The starting design is a 123-residue nanobody directed against a SpoVG family protein from unclassified Candidatus Peregrinibacteria. All structures and changes in binding described here are computed, not measured.

Target sequence: MTDFQISDVRIIPVHPNGGLVAFASCIINRKLYLSSIAIHKKLDGSGLRLTYPTKKGSGKDFTIFHPLEPSLSKTMEEAVFAEYQRLYD

Starting design: QVQLQESGGGLVQAGGSLRVSCAASGRTLSDYNVAWFRQAPGKEREFLAAMLASNTEQYGDSVRGRFTISRDYAKNSVDLQLDGLRPEDTAVYYCAAITSRNYNLRAAFFDYWGQGTQVTVSS

Predicted complex (target, then binder):
Amino acid sequence: MTDFQISDVRIIPVHPNGGLVAFASCIINRKLYLSSIAIHKKLDGSGLRLTYPTKKGSGKDFTIFHPLEPSLSKTMEEAVFAEYQRLYD
Amino acid sequence: QVQLQESGGGLVQAGGSLRVSCAASGRTLSDYNVAWFRQAPGKEREFLAAMLASNTEQYGDSVRGRFTISRDYAKNSVDLQLDGLRPEDTAVYYCAAITSRNYNLRAAFFDYWGQGTQVTVSS
């Protein structure tokens, strides 16, 4: 069970570049729209991973948003990977 | 281990609505990833919507905005509200389930299937 609900995952594929294959958006709890979530194929072929959008600062990148709880991170991964795999695997 | 039965199909005029229901016996359906598919004669099964065990809701592009998936805990069912129906929505509608560990939503990955319910939309 999770306290968060994900809906309306959308996938925008890109030309692969360094493992990056697509971007995703979704809605959390029917109230918060998140976008620019990057989908990567792991270089060793073991699956997919997400990265969250960043902006550049002096000498390093900072996330604009990311999940704080492991359970939310897992639920977001499941939702995004389910839709990506349905469409492109 | 889980047995699925669809209901709620029928004949409806274009622009109309139907609610199809996927009731389960043997196991609590909220522990499964559940999806609705449809199949018209001579066509491949088409993904419509999914309700994951995490309560994630997902829709195929052809029905997004017109169909709504929901859970009824009391009836142990996952329902699909079909609004704005068109003749091209005519098909047999199938419910399918798989354990929550498998979240690939292509039809080939689903282990449990209902018998299907016919939806016919007249012009």
């Amino acid at each position: 069970m999770t306290d968060f609900q994900i809906s309306d995952v959308r996938i925008i594929p890109v030309h692969p570049n360094g493992g990056l294959v697509a971007f995703a958006s979704c809605i959390i709890n029917r109230k918060l729209y998140l976008s620019s979530i990057a989908i990567h194929k792991k270089l060793d072929g073991s699956g997919l991973r997400l990265t969250y959008p960043t902006k550049k600062g002096s000498g390093k990148d900072f996330t604009i948003f990311h999940p704080l709880e492991p359970s939310l991170s897992k639920t977001m991964e499941e939702a995004v990977f389910a839709e990506y795999q349905r469409l492109y695997d | 281990q889980v047995q699925l039965q669809e209901s709620g199909g029928g004949l409806v005029q274009a622009g109309g609505s139907l609610r199809v229901s996927c009731a389960a016996s043997g196991r609590t359906l909220s522990d499964y990833n559940v999806a609705w598919f449809r199949q018209a004669p001579g066509k491949e099964r088409e993904f419509l919507a999914a309700m994951l065990a995490s309560n994630t809701e997902q829709y195929g592009d052809s029905v997004r905005g017109r169909f709504t998936i929901s859970r009824d805990y009391a009836k142990n069912s996952v329902d699909l509200q079909l609004d704005g129906l068109r003749p091209e929505d005519t098909a047999v509608y199938y419910c399918a389930a798989i354990t929550s560990r498998n979240y690939n939503l292509r039809a080939a990955f689903f282990d449990y299937w209902g018998q299907g319910t016919q939806v016919t939309v007249s012009s």

Residues are numbered sequentially along each chain, without an antibody scheme. The binder's CDR2 runs along target residues Q5 to V9. There, binder E57 pairs its backbone with target I6 and D8, hydrogen-bonds to Q5 and forms a salt bridge with R30. In CDR3, Y103, L105 and R106 cover the target's C-terminal helix and its last residue, D89. From the framework, F47 rests against target R86, and R64 forms a salt bridge with target D8. Each variant is made from and compared with the parent sequence, the best design up to that point.

Variant 1, N104P+L105Q, replaces an asparagine that grazes target Q85 and a leucine lying against target A82 and R86. Relative to the parent sequence, predicted binding is far weaker. No reliable pose emerges. Proline may distort CDR3, or glutamine may suit the helix surface less well than a nonpolar leucine.

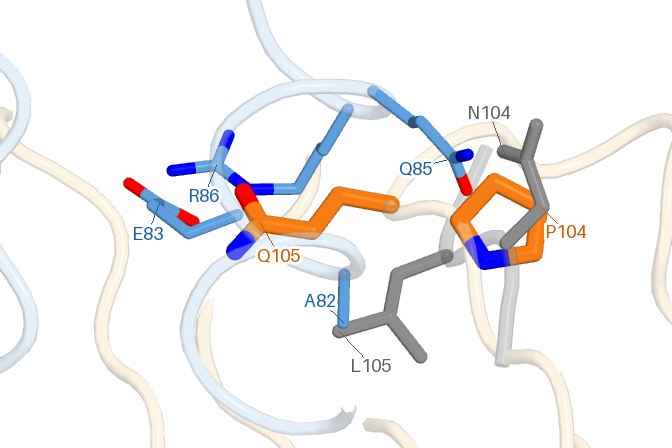
N104P+L105Q is overlaid on the parent pose near target A82, E83, Q85 and R86, with old side chains gray, new ones orange and target residues blue. These views use one predicted model apiece and draw its polar contacts as dashes; only those that persist from model to model count as bonds in the text.

Variant 2, N55Q+L105D, changes the same leucine and an asparagine whose backbone hydrogen-bonds to target Q5. This set is predicted to underperform the parent sequence by a wide margin. The binder cannot be placed with confidence. Both variants so far make position 105 polar, which suggests a role for its leucine.

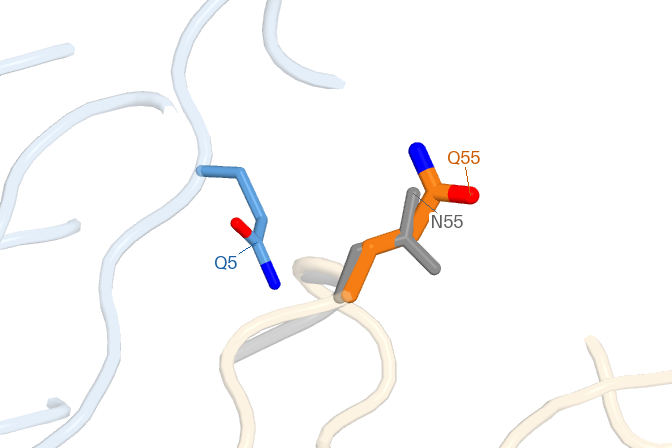
N55Q is overlaid on the parent pose beside target Q5.

Variant 3, T99D+N102D, alters two CDR3 residues with no lasting target contact. Swapping them is expected to leave a much weaker binder. The pose is uncertain, and contacts do not explain the loss, though the added negative charges might disturb the loop.

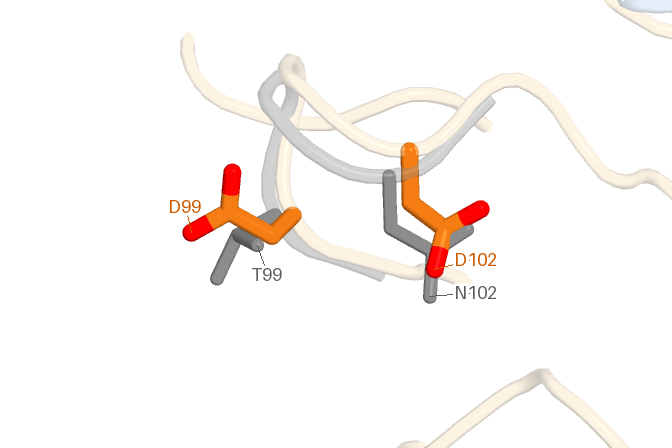
T99D+N102D is overlaid on the parent pose, with no target residue close enough to show.

Variant 4 is T56A+Q58L. Binder T56 touches target I6 and A79, while binder Q58 lies against target V9 and E83, hydrogen-bonding to E83 and the V9 backbone. Modelled binding comes out stronger, and this variant becomes the parent sequence. A56 retains target I6, and L58 retains target V9 without the hydrogen bonds. Binder Y103 gains a hydrogen bond to target E78 but leaves F81, and bonds to the target backbone at D8 and Q85 lapse. Leucine plausibly suits the nonpolar valine, although neither substitution is tested alone.

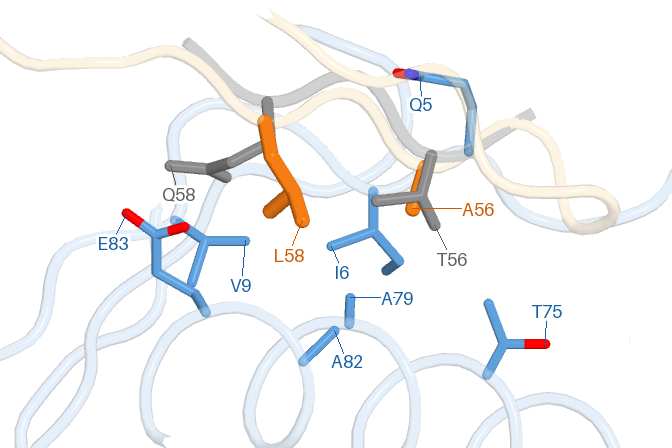
T56A+Q58L is shown with target residues including I6, V9, A79 and E83.

Variant 5, Y103I+F110L, replaces the tyrosine that contacts target E78 and A82, and a phenylalanine with no persistent contact. Against the parent sequence, predicted binding is stronger, and both substitutions are carried forward. I103 gives up the hydrogen bond but fits against target E78, F81 and A82, while binder L105 eases away from A82. A compact aliphatic side chain may match this helix face better than a ring, though L110 could contribute indirectly.

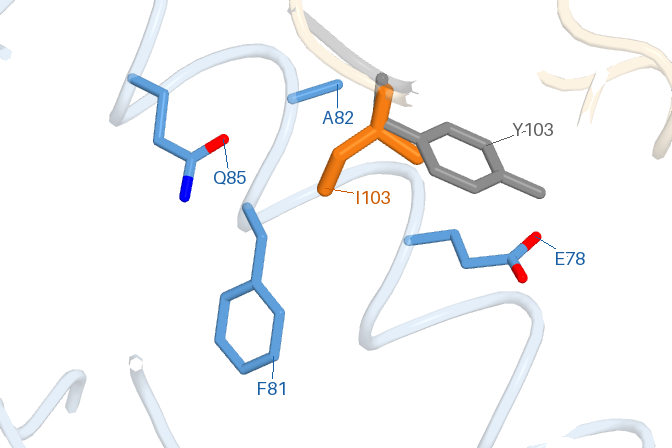
Y103I is shown with target E78, F81, A82 and Q85.

Variant 6, S54L+E57D, changes a serine that skims target F4 and T75, and the glutamate bonded to target Q5, I6 and R30. The pair is predicted to underperform the parent sequence. D57 keeps those bonds, and L54 adds packing against target K74, T75 and E78, so the contacts offer no clear explanation. Binder N55 trades its bond to target Q5 for one to F4, perhaps reflecting an unfavorable shift of CDR2.

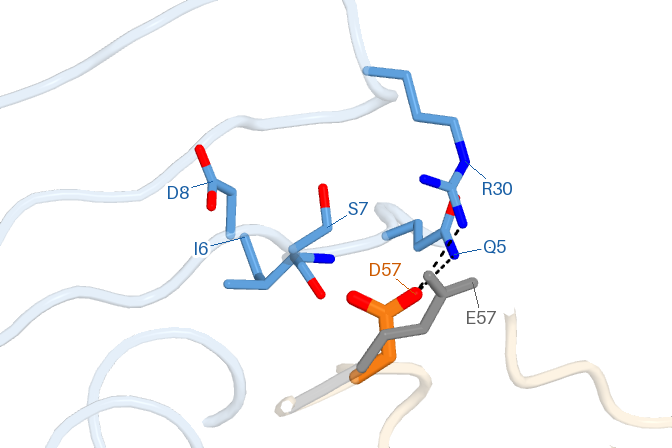
E57D is shown with target Q5, I6, S7, D8 and R30.

Variant 7, S54R+L58Y+R106I, replaces the same serine, the leucine on target V9 and the arginine bonded to the backbone of target D89. These substitutions are expected to leave a far weaker binder. No dependable pose is found. Loss of the arginine's hydrogen bond and extra bulk at position 58 are both possible causes.

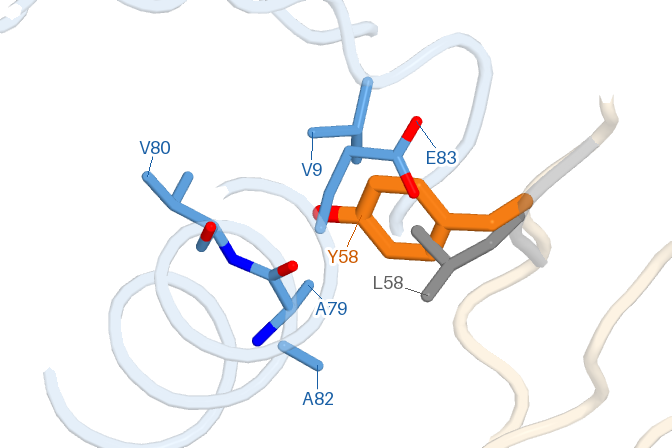
L58Y is overlaid on the parent pose among target V9, A79, V80, A82 and E83.

Variant 8, E57N+Y59E, changes the glutamate paired with target R30 and a tyrosine that brushes target E83 and R86. Computed binding comes out weaker than for the parent sequence. N57 keeps the backbone pairing with target I6 but loses Q5 and R30. E59 sits near the like-charged target D8, whose salt bridge to binder R64 disappears. Poorer charge pairing is the likely cost.

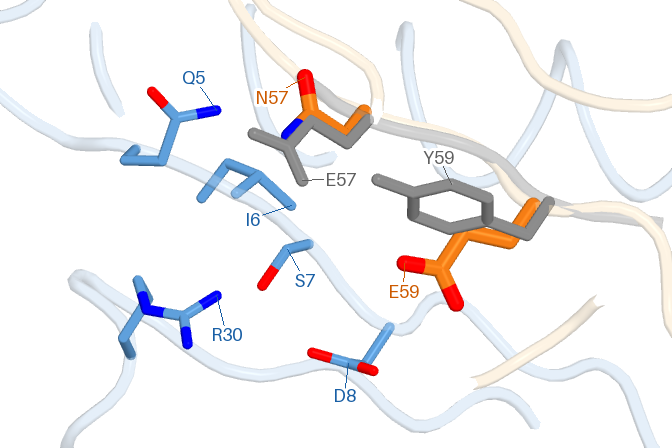
E57N+Y59E is shown with target Q5, I6, S7, D8 and R30.

Variant 9, N55Y+I103H, replaces the asparagine bonded to target Q5 and the isoleucine on target E78, F81 and A82. Compared with the parent sequence, predicted binding is much weaker. Y55 makes only glancing contacts, without the hydrogen bond, and H103 no longer reaches target F81. Either loss could matter, since a polar ring is probably a poor match for that nonpolar patch.

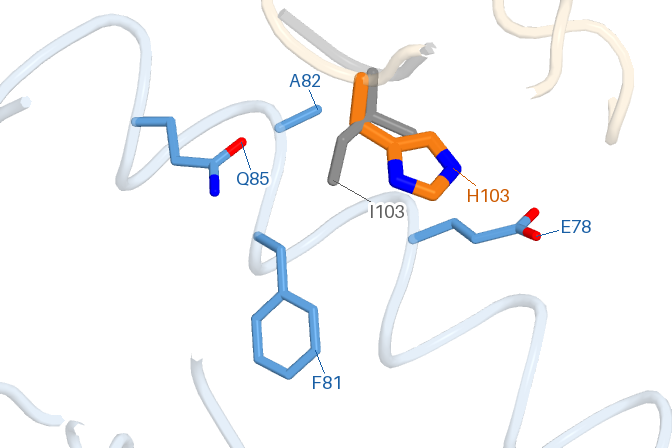
I103H is shown with target E78, F81, A82 and Q85.

Variant 10, I103F+L105A, changes the same isoleucine and a leucine that now only brushes target A82 and R86. The set is predicted to fall far short of the parent sequence. F103 retains only target A82, while A105 lies against target R86. Hydrophobicity alone may be insufficient at position 103, or the leucine may help shape CDR3.

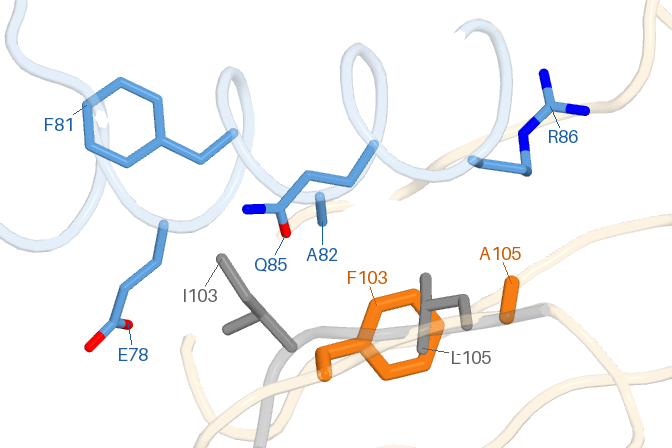
I103F+L105A is shown with target E78, F81, A82, Q85 and R86.

Variant 11, L52Y+R106Y, replaces a leucine resting on target A79 and the arginine bonded to target D89. Introducing the two tyrosines is expected to give a much weaker binder. Its placement is unresolved. A ring may crowd the helix at position 52, and another may fail to replace arginine at the target's acidic terminus.

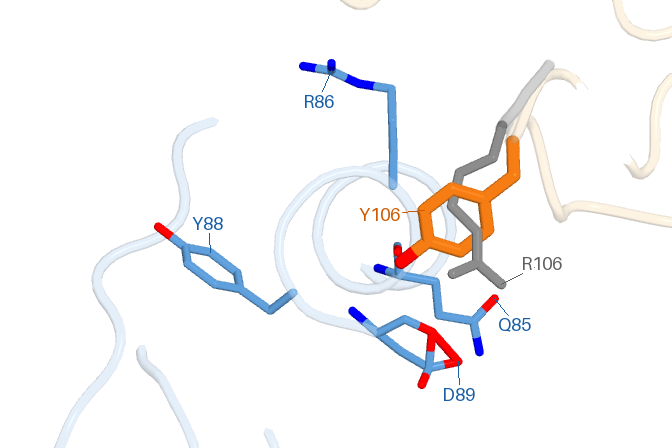
R106Y is overlaid on the parent pose near target Q85, R86, Y88 and D89.

Variant 12, N55A+R106V, changes the residues that hydrogen-bond to target Q5 and D89, respectively. Modelled binding comes out far weaker than for the parent sequence. A55 only skims target Q5 and I6, and V106 makes no sustained contact. Valine is short and has no side-chain hydrogen-bond donor, which probably accounts for part of the loss.

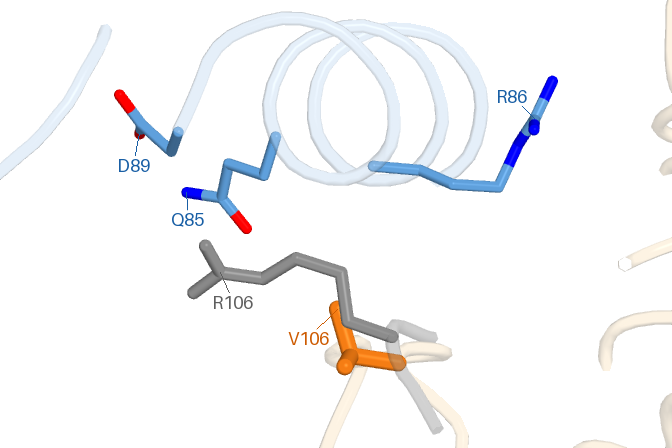
R106V is shown with target Q85, R86 and D89.

Variant 13 is T28A+Y59T+N104M. Binder T28 and N104 have no stable contact, and Y59 grazes target E83 and R86. Relative to the parent sequence, predicted binding is stronger, and all three substitutions are carried forward. M104 settles against target Q85, T59 lightly touches target E83, and A28 remains out of contact. Binder L58 extends to target A82 and E83, while A56 loosens from target I6. The gain may come from the methionine contact or from a smaller residue 59 letting CDR2 settle on the helix.

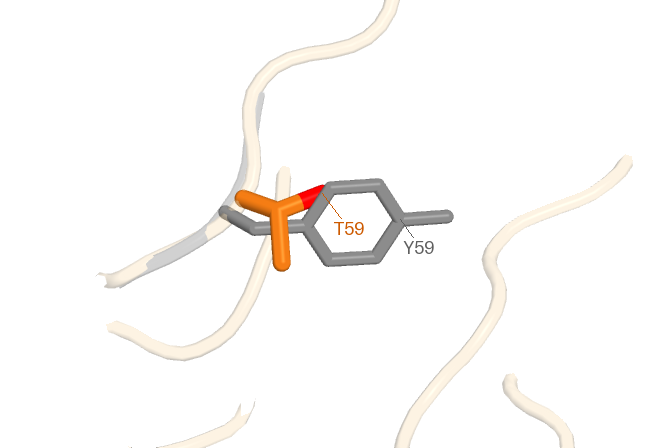
Y59T is shown, with no target residue close enough to draw.

Variant 14, A28T+A56T+M104N, restores three starting residues. Binder A28 has no regular contact, A56 skims target Q5, I6 and A79, and M104 touches target Q85. The set is predicted to roughly match the parent sequence, which is retained. T56 regains target I6 and A79, N104 loses target Q85, and binder L52 and L58 lose their helix packing. Unless opposing effects cancel, these three positions matter little, which points to Y59T as the likelier source of the preceding gain.

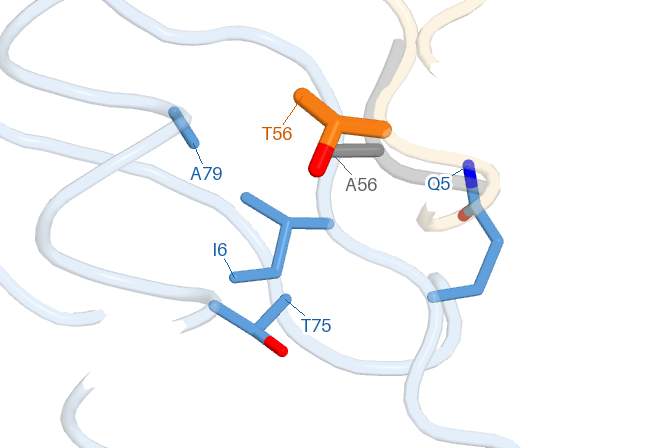
A56T is shown with target Q5, I6, T75 and A79.

Variant 15, E57Y+L58Y+M104H, replaces the glutamate bonded to target Q5, I6 and R30, the leucine on target V9, A82 and E83, and the methionine on target Q85. The exchange is expected to leave a far weaker binder. Y58 hydrogen-bonds to the backbone of target A79, and H104 to target Q85, but Y57 loses the bond to target Q5 and the R30 salt bridge. The new bonds apparently cannot offset the missing charge pair or the added bulk.

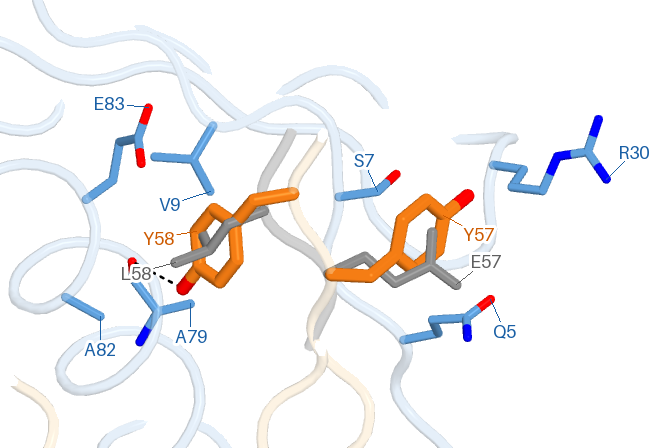
E57Y+L58Y is shown with target residues including Q5, V9, R30, A79 and E83.

Variant 16, L58T+R106Y, changes the same leucine and the arginine that now bonds to the backbone of target R86 and D89. Computed binding comes out much weaker than for the parent sequence. No trustworthy pose results. Threonine may be too small and polar to replace leucine, and losing arginine again appears costly.

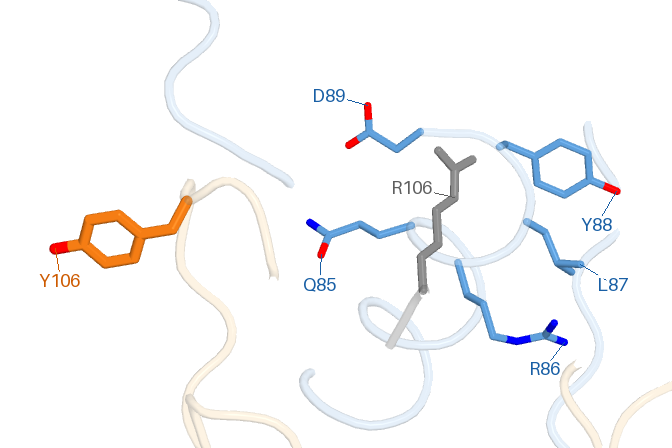
R106Y is overlaid on the parent pose near target Q85, R86, L87, Y88 and D89.

The best design overall is variant 13, carrying T28A+T56A+Q58L+Y59T+Y103I+N104M+F110L. It is predicted to bind far better than the starting design, and its interface is modelled with confidence.

Final sequence: QVQLQESGGGLVQAGGSLRVSCAASGRALSDYNVAWFRQAPGKEREFLAAMLASNAELTGDSVRGRFTISRDYAKNSVDLQLDGLRPEDTAVYYCAAITSRNIMLRAAFLDYWGQGTQVTVSS

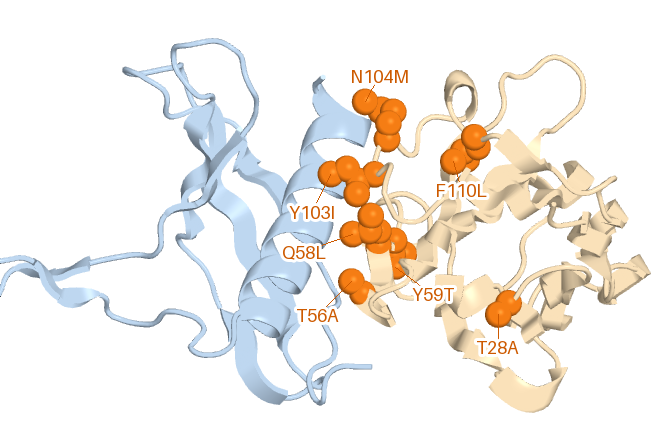
The final complex is shown with the target pale blue, the binder pale orange and side chains that differ from the start as orange spheres.

The predictions favor a binder that holds the target's Q5 to V9 segment through polar bonds and covers its C-terminal helix with aliphatic side chains. Because substitutions always come in groups, preferences at single positions are inferences. In CDR2, they favor N55 beside target Q5, glutamate at 57 to pair with target R30, leucine at 58 between target V9 and the helix, and a small, neutral threonine at 59. Framework F47 and R64 support the interface at target R86 and D8, but are untested. In CDR3, they favor isoleucine at 103 against target F81 and A82, leucine at 105, and arginine at 106 to reach the backbone at the helix end, while methionine at 104 appears optional. They disfavor replacing binder N55, E57, L105 or R106, placing rings at 52, 58 or 103, and adding negative charge near target D8 or within CDR3.